# Substitutions in a nanobody against a *Capnocytophaga* DUF721 protein

The target, a DUF721 domain-containing protein from *Capnocytophaga*: MSSYNLRYNSETPLKDVILAIFKRYNLNYGIDKVRVKEAWVEVMGKTIVRYTVNVRLQGSRLYVTLNNASLREDLNYGKSKLVNMLNEHLQKEVVKDIIFL

The starting nanobody: QVQLQESGGGLVQAGDSLRLSCAASGRTSSIKVVGWFRQAPGKEREFVAASMLFTLYADSVKGRFTISRNNAKNTVYLQMNSLKPEDTAVYYCVALSRDYLNIDYLEEVADYWGQGTQVTVSS

This is the structural model for those sequences.
């Protein structure tokens, strides 16, 4: 990830500095959205992924839709371990909670 | 360091039941995942069952095989019911010393393997 070298003097309007910060935040969050979906696939494997309808990151909450009620209950029981496994794979604290739908 | 020893294999008739045991010795408190693989003659080794956060079964054995565990005896079991000739294989017990859910790579990441026990199902 490239770093920003912004000039914070009279030559750089405050508006431009604020916009650059928002752009960097959105890029990092967009990367996390892609990476967490990939982490789900790698951590869970094909057997669980075939029951996964959707994976969506909103803030620090991961929403996972499963089309198998028994699997949903099993995964929900161990969701604190799943959070740890996902973040360990990501090497970053991206997910704080998982909501199974 | 963990050693795994399978037992309970043998020759049975189609429709019979058989219970495999896998005794673990050594530093068994570190074991987080246990499972079973099998290899039929001339075929690649395949996943059968695993006990991790929850149990997973290969589609070909689901409803017929049950994995279970006796922690006091450090022993893992595979109860095999309604056996078919296609279940004929050497059955291997495996163990892994960390939490893990992706069975696609369990064979590659497993820390410990038993030596195998032969199960033969005649028609």
């Amino acid at each position: 990830m490239s770093s920003y070298n912004l000039r914070y003097n009279s030559e750089t309007p405050l508006k431009d500095v604020i916009l650059a910060i928002f752009k960097r935040y959105n890029l990092n969050y967009g990367i996390d959205k892609v990476r967490v979906k990939e982490a789900w696939v790698e951590v869970m494997g094909k057997t669980i992924v075939r029951y996964t309808v959707n994976v969506r990151l909103q803030g620090s909450r991961l929403y996972v839709t499963l089309n198998n009620a028994s699997l949903r209950e099993d995964l929900n029981y161990g969701k604190s371990k799943l959070v740890n496994m996902l973040n360990e794979h990501l090497q970053k604290e991206v997910v704080k909670d998982i909501i199974f739908l | 360091q963990v050693q795994l020893q399978e037992s309970g294999g043998g020759l049975v008739q189609a429709g019979d039941s058989l219970r495999l045991s896998c005794a673990a010795s050594g530093r068994t408190s570190s074991i987080k995942v246990v499972g079973w693989f099998r290899q039929a003659p001339g075929k690649e080794r395949e996943f059968v069952a695993a006990s991790m956060l929850f149990t997973l079964y290969a589609d070909s054995v689901k409803g017929r095989f049950t994995i279970s565990r006796n922690n006091a005896k450090n022993t893992v079991y595979l109860q095999m019911n309604s056996l078919k000739p296609e279940d004929t294989a050497v059955y291997y017990c495996v163990a892994l010393s960390r939490d893990y859910l992706n069975i696609d790579y369990l064979e590659e990441v497993a820390d410990y393997w038993g030596q195998g026990t032969q199960v033969t199902v005649s028609s």

Residues are numbered sequentially along each chain, without an antibody numbering scheme. All structures and binding outcomes here come from computation rather than experiment.

The site is mostly helical, combining target residues 42–48 with a face running from Leu71 to Met85. In the binder's CDR2, Leu53 and Phe54 cover part of that face, and Asp59 pairs with target Arg50. In CDR3, Asp99 pairs with target Lys81, Leu101 lies against target Met44 and Met85, and Asn102 and Asp104 hydrogen-bond to the target backbone. Each trial modifies the best design so far, called the parent.

## Trial 1: F54W

F54W in the binder is expected to lower affinity for the target. Phe54 rests against target Ile48, Leu71, Asp74 and Leu75, whereas tryptophan keeps only Ile48 and Leu75. The larger ring probably fits this surface less well.

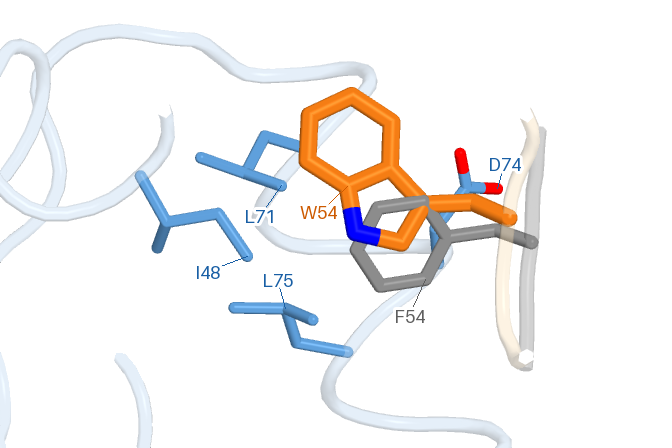
F54W beside target Ile48, Leu71, Asp74 and Leu75, with the old side chain gray, the new one orange and target residues blue. Each close-up shows one of several predicted models, with close polar atoms joined by dashes; only those that persist from model to model count as bonds in the text.

## Trial 2: L101M

L101M is expected to improve binding. Both side chains contact target Met44 and Met85, so the gain may come from unbranched, flexible methionine settling more closely against the same partners. This design becomes the parent.

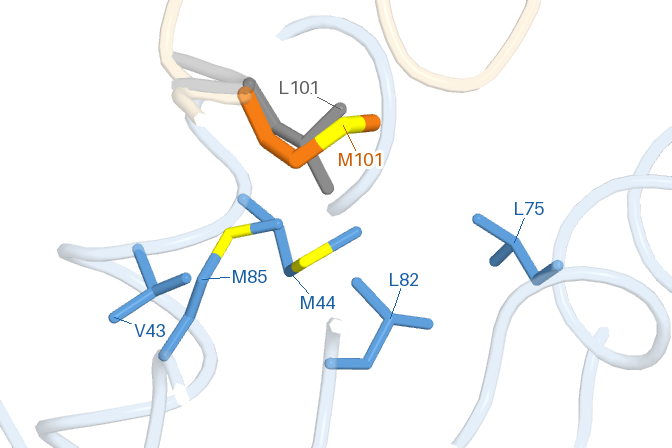
L101M among target Val43, Met44, Leu75, Leu82 and Met85.

## Trial 3: N102M

Given N102M, predicted binding drops sharply, and no reliable pose emerges. Asn102 hydrogen-bonds to the backbone of target Glu42, pairs main chain to main chain with Val43, and lies against Met44 and Gly45. Methionine lacks the side-chain amide that likely secures this arrangement.

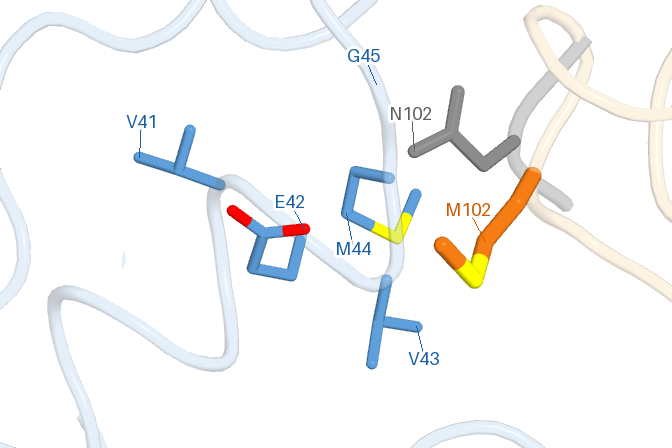
N102M beside target residues Val41 to Gly45.

## Trial 4: D104Y

With D104Y, the binder is predicted to hold the target far more loosely, and its placement becomes uncertain. Asp104 lies against target Lys46 and hydrogen-bonds to its backbone, a role that a bulky ring is unlikely to reproduce.

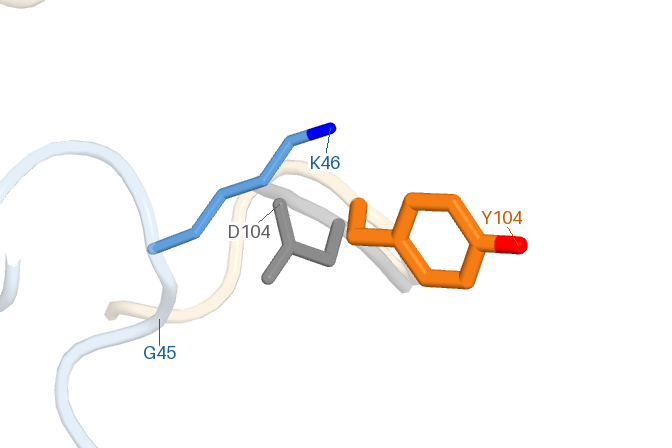
D104Y beside target Gly45 and Lys46.

## Trial 5: L53K and Y105F

Following L53K and Y105F, the modelled complex shows severely impaired binding and no dependable pose. Leu53 contacts target Gly78, Lys81 and Leu82, while Tyr105 only grazes target Glu42. A positive charge near Lys81 is the likelier problem, although the two effects cannot be separated.

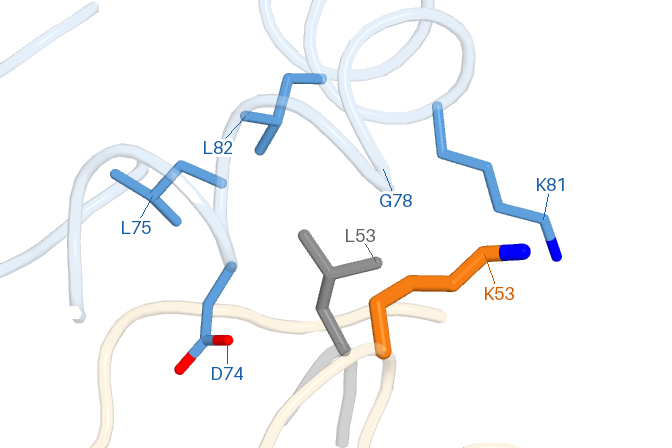
L53K near target Leu75, Gly78, Lys81 and Leu82.

## Trial 6: Y100L

Y100L is expected to lower affinity. Either residue merely brushes target Met85, but contacts shift elsewhere. Binder Leu56, Lys62 and Met101 gain contacts with target Thr47, Tyr51 and Leu82, respectively, while binder Asp99 loses Met85 and Ile103 loses Thr47. Tyrosine may help shape the loop.

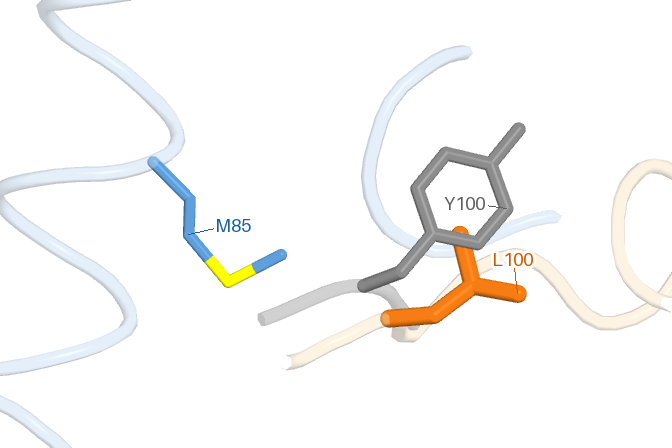
Y100L beside target Met85.

## Trial 7: L56R and D59R

L56R and D59R together are expected to improve binding. Leu56 scarcely reaches target Thr47 and Ile48, whereas Arg56 hydrogen-bonds to Thr47. Arg59 gives up the salt bridge to target Arg50 and finds no steady partner, and binder Ile103 leaves Thr47. The new hydrogen bond may outweigh these losses, but neither substitution is tested alone. Both enter the parent.

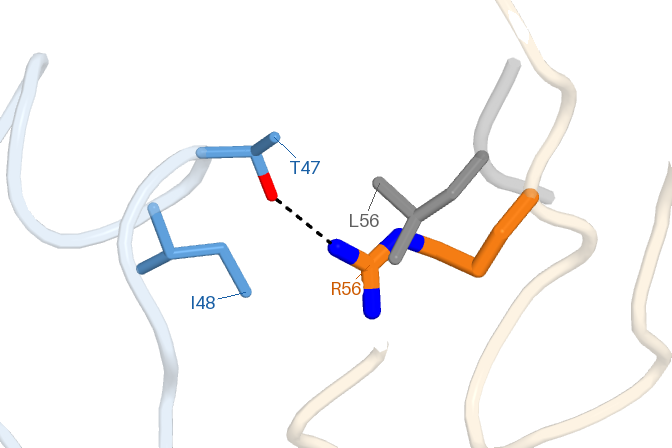
L56R beside target Thr47 and Ile48.

## Trial 8: D104Q

Given D104Q, predicted binding falls steeply, with no trustworthy pose. Glutamine can form hydrogen bonds, but it is longer than aspartate and uncharged. The contact with the backbone of target Lys46 therefore seems to need more than polarity.

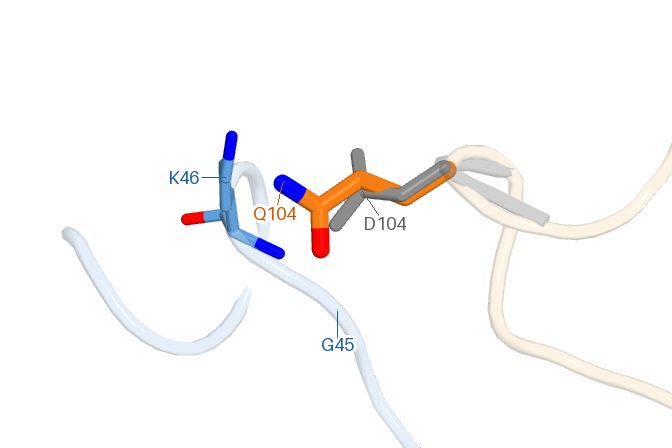
D104Q near target Gly45 and Lys46, with the variant laid onto the parent's pose.

## Trial 9: L53I and Y105G

With L53I and Y105G, the binder is predicted to bind more loosely. Leu53 in this parent also reaches target Leu75; isoleucine trades that contact for Met85. Gly105 loses the light touch on target Glu42. Binder Asn102 also leaves Met44, and Asp104 loses its hydrogen bond to Lys46. Glycine may loosen CDR3, though either substitution could be responsible.

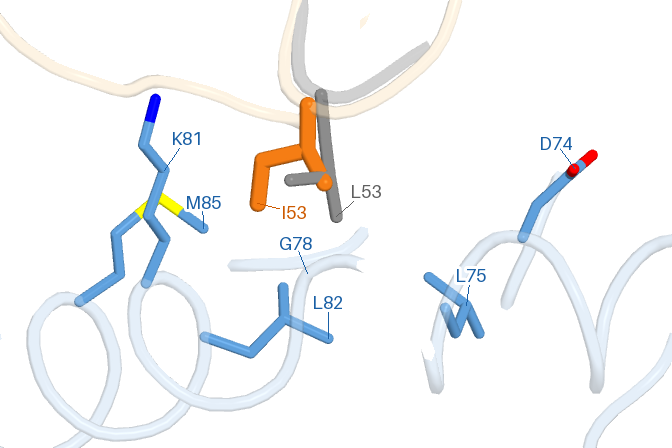
L53I near target Leu75, Gly78, Lys81, Leu82 and Met85.

## Trial 10: L53R

Following L53R, the modelled complex shows greatly impaired binding and cannot be placed with confidence. Leucine's largely nonpolar surroundings, target Leu75, Gly78, Leu82 and the stem of Lys81, presumably suit a long cation poorly. This supports the suspicion about lysine in trial 5.

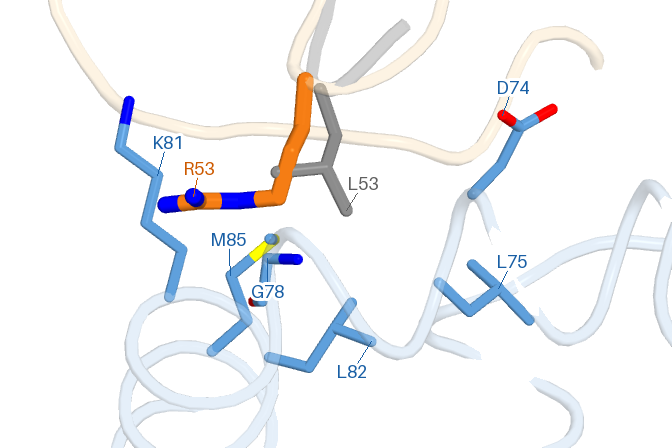
L53R near target Leu75, Gly78, Lys81 and Leu82, with the variant superimposed on the parent's pose.

## Trial 11: D99Y

D99Y is expected to lower affinity greatly. Tyrosine still lies against target Lys81 and Met85 but cannot form aspartate's salt bridge to Lys81, and binder Leu53 loses target Leu75. Packing apparently cannot replace the charge pair.

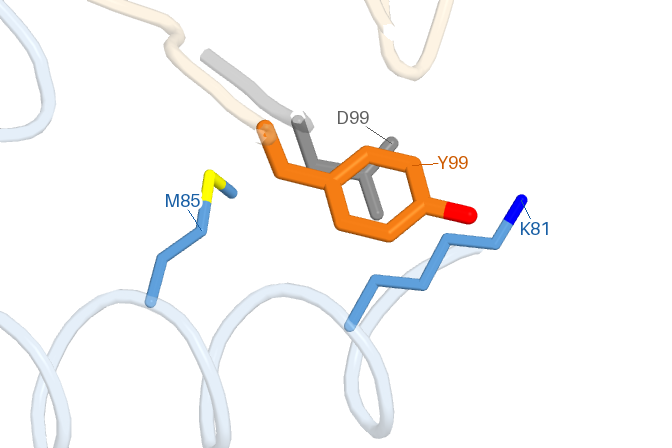
D99Y beside target Lys81 and Met85.

## Trial 12: L53Q and M101W

L53Q with M101W is expected to weaken binding severely, leaving no credible pose. Glutamine brings a polar amide to the patch around target Leu75 and Leu82, while tryptophan adds bulk at target Met44 and Met85. Either could be disruptive.

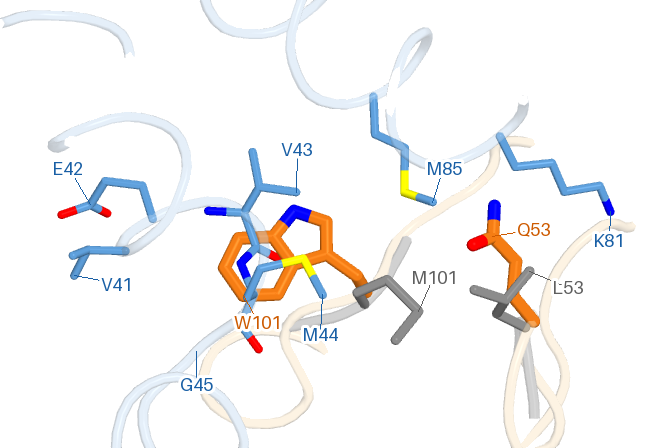
M101W and L53Q, laid onto the parent's pose, with target Val41 to Gly45, Lys81 and Met85.

## Trial 13: F54I

Given F54I, predicted binding stays about level. Isoleucine keeps target Asp74 and Leu75 but loses Leu71, and binder Leu53 slips off Leu75. An aromatic ring thus seems dispensable here. With no clear gain, the parent keeps Phe54.

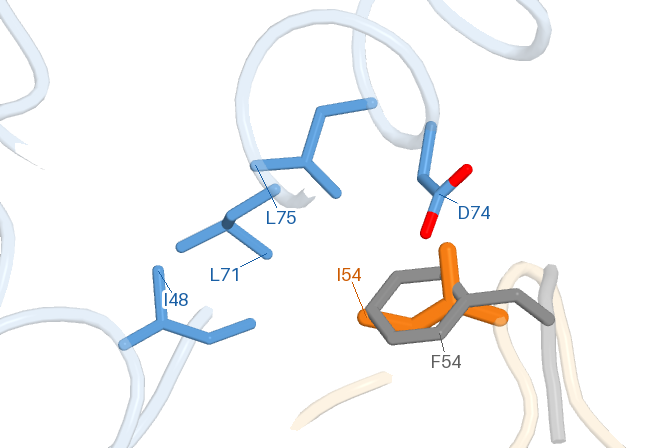
F54I among target Ile48, Leu71, Asp74 and Leu75.

## Trial 14: F54R and M101W

With F54R and M101W, the binder is predicted to bind far more loosely, with no reliable placement. Arginine puts a charge where phenylalanine covers target Leu71 and Leu75, and tryptophan may again crowd Met44 and Met85. Their shares of the loss are unresolved.

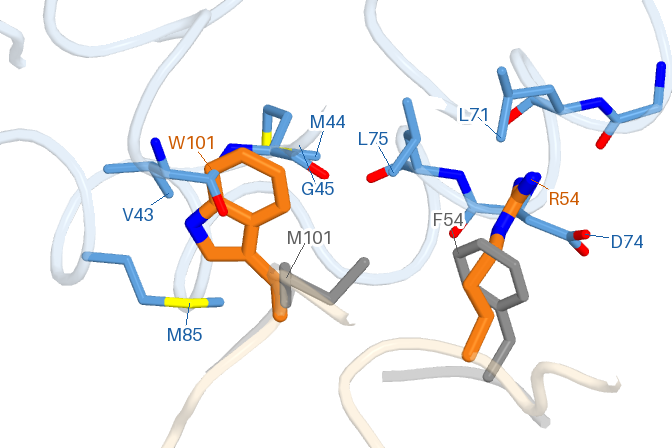
M101W and F54R, laid onto the parent's pose, near target Met44, Leu71, Asp74, Leu75 and Met85.

## Trial 15: D104I

Following D104I, the model shows badly impaired binding and an uncertain pose. Isoleucine's side chain cannot hydrogen-bond to the backbone of target Lys46. Aromatic, amide and aliphatic replacements all fare poorly, suggesting a need for the short carboxylate.

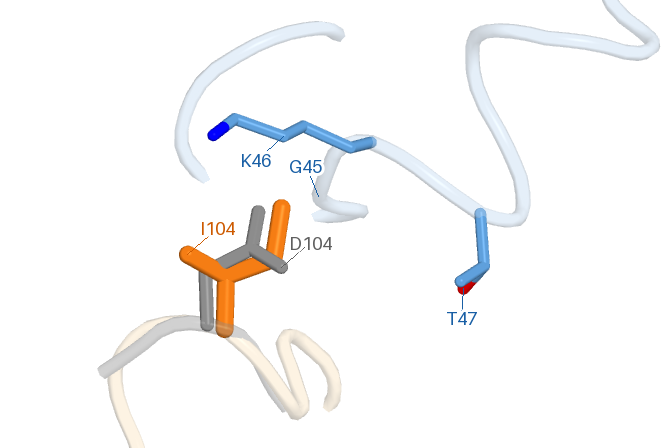
D104I near target Gly45, Lys46 and Thr47, with the variant superimposed on the parent's pose.

## Trial 16: Y100Q

Y100Q is expected to lower affinity substantially. Glutamine loses tyrosine's faint contact with target Met85, and binder Leu53 leaves target Lys81. These small changes do not explain so large a drop; as with Y100L, the loop may lose support.

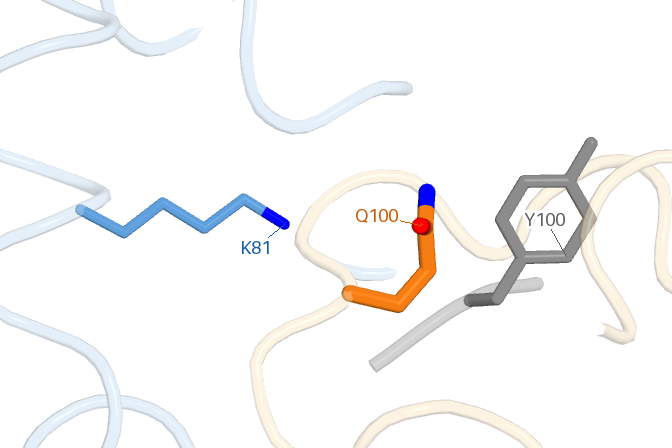
Y100Q with target Lys81, the old binder laid onto the new pose.

## Trial 17: M101F

M101F is expected to weaken binding greatly. Phenylalanine keeps target Met44 and Met85 and adds Leu82, but binder Leu53 loses Leu75 and Phe54 loses Leu71. The rigid ring may push CDR2 away from its helix, so a local gain costs packing nearby.

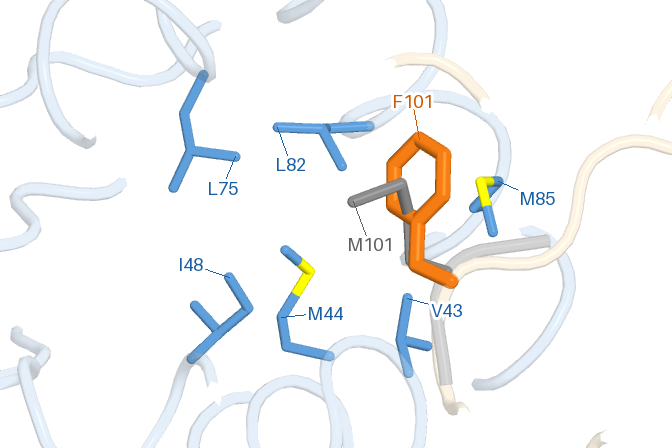
M101F among target Met44, Ile48, Leu75, Leu82 and Met85.

## Trial 18: Y105K

Given Y105K, predicted binding rises. Tyrosine only skims target Glu42, whereas lysine forms a salt bridge with it. Matching this charge probably accounts for the gain, and Lys105 joins the parent.

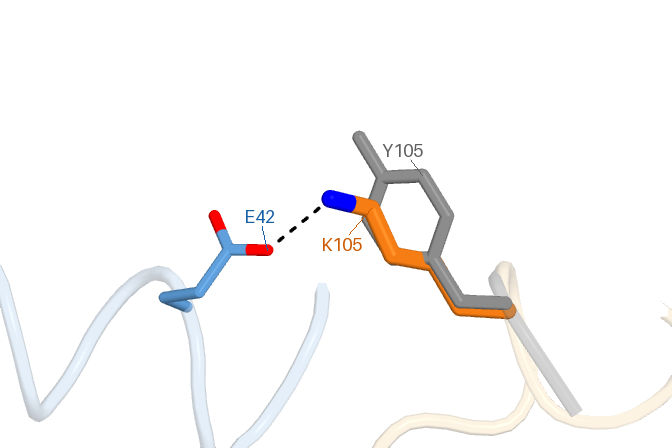
Y105K beside target Glu42.

## Trial 19: F54A and R59D

With F54A and R59D, the binder is predicted to bind more loosely. Asp59 restores the salt bridge to target Arg50, but Ala54 keeps only Asp74, losing Leu71 and Leu75, and binder Leu53 leaves Gly78. The lost nonpolar packing plausibly outweighs the recovered charge pair. The parent is retained.

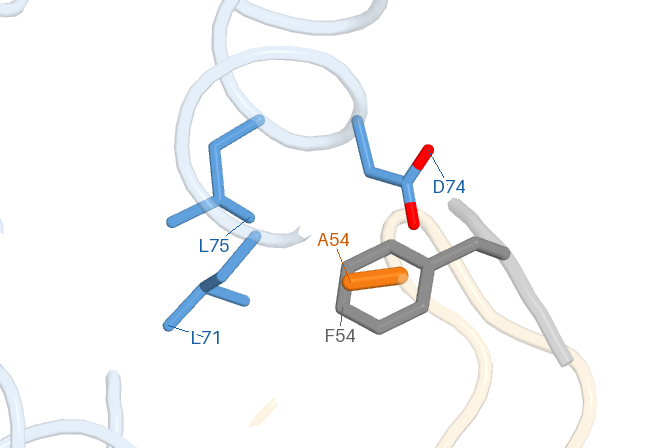
F54A beside target Leu71, Asp74 and Leu75.

## The final design

The best design, from trial 18, carries L56R, D59R, L101M and Y105K: QVQLQESGGGLVQAGDSLRLSCAASGRTSSIKVVGWFRQAPGKEREFVAASMLFTRYARSVKGRFTISRNNAKNTVYLQMNSLKPEDTAVYYCVALSRDYMNIDKLEEVADYWGQGTQVTVSS

It is predicted to bind far better than the starting nanobody, with a confidently modelled interface. Here Arg56 lies against target Ile48, so its earlier hydrogen bond to Thr47 may not be a fixed feature.

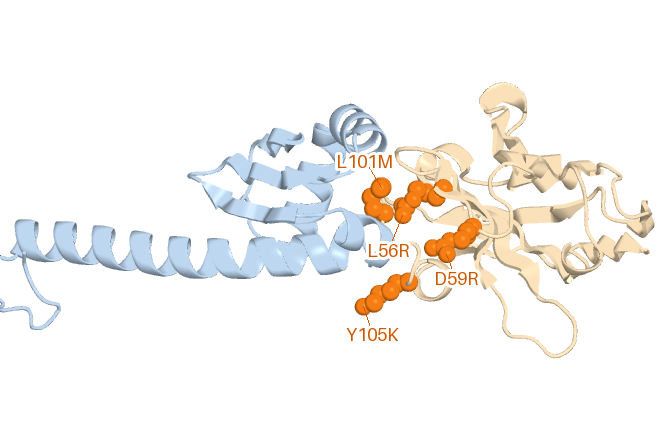
The final complex, with the target pale blue, the binder pale orange and the side chains that differ from the start as orange spheres.

## What this target wants from a binder

The predictions favor moderately sized nonpolar side chains against the helices: Leu53 at target Gly78, Lys81 and Leu82; phenylalanine or isoleucine at binder position 54, over target Leu75; and flexible Met101 at target Met44 and Met85.

Around this core, they favor closely matched polar groups. Binder Asn102 and Asp104 engage the target backbone between Glu42 and Lys46, while Asp99 and Lys105 pair with target Lys81 and Glu42, respectively. Arg56 and Arg59 are supported only as a pair, and the salt bridge to target Arg50 appears expendable.

The predictions argue against positive charge at binder position 53, tryptophan at 54, aromatic bulk at 101, and replacing Asp99, Asn102 or Asp104. They also favor keeping Tyr100, even though it hardly touches the target.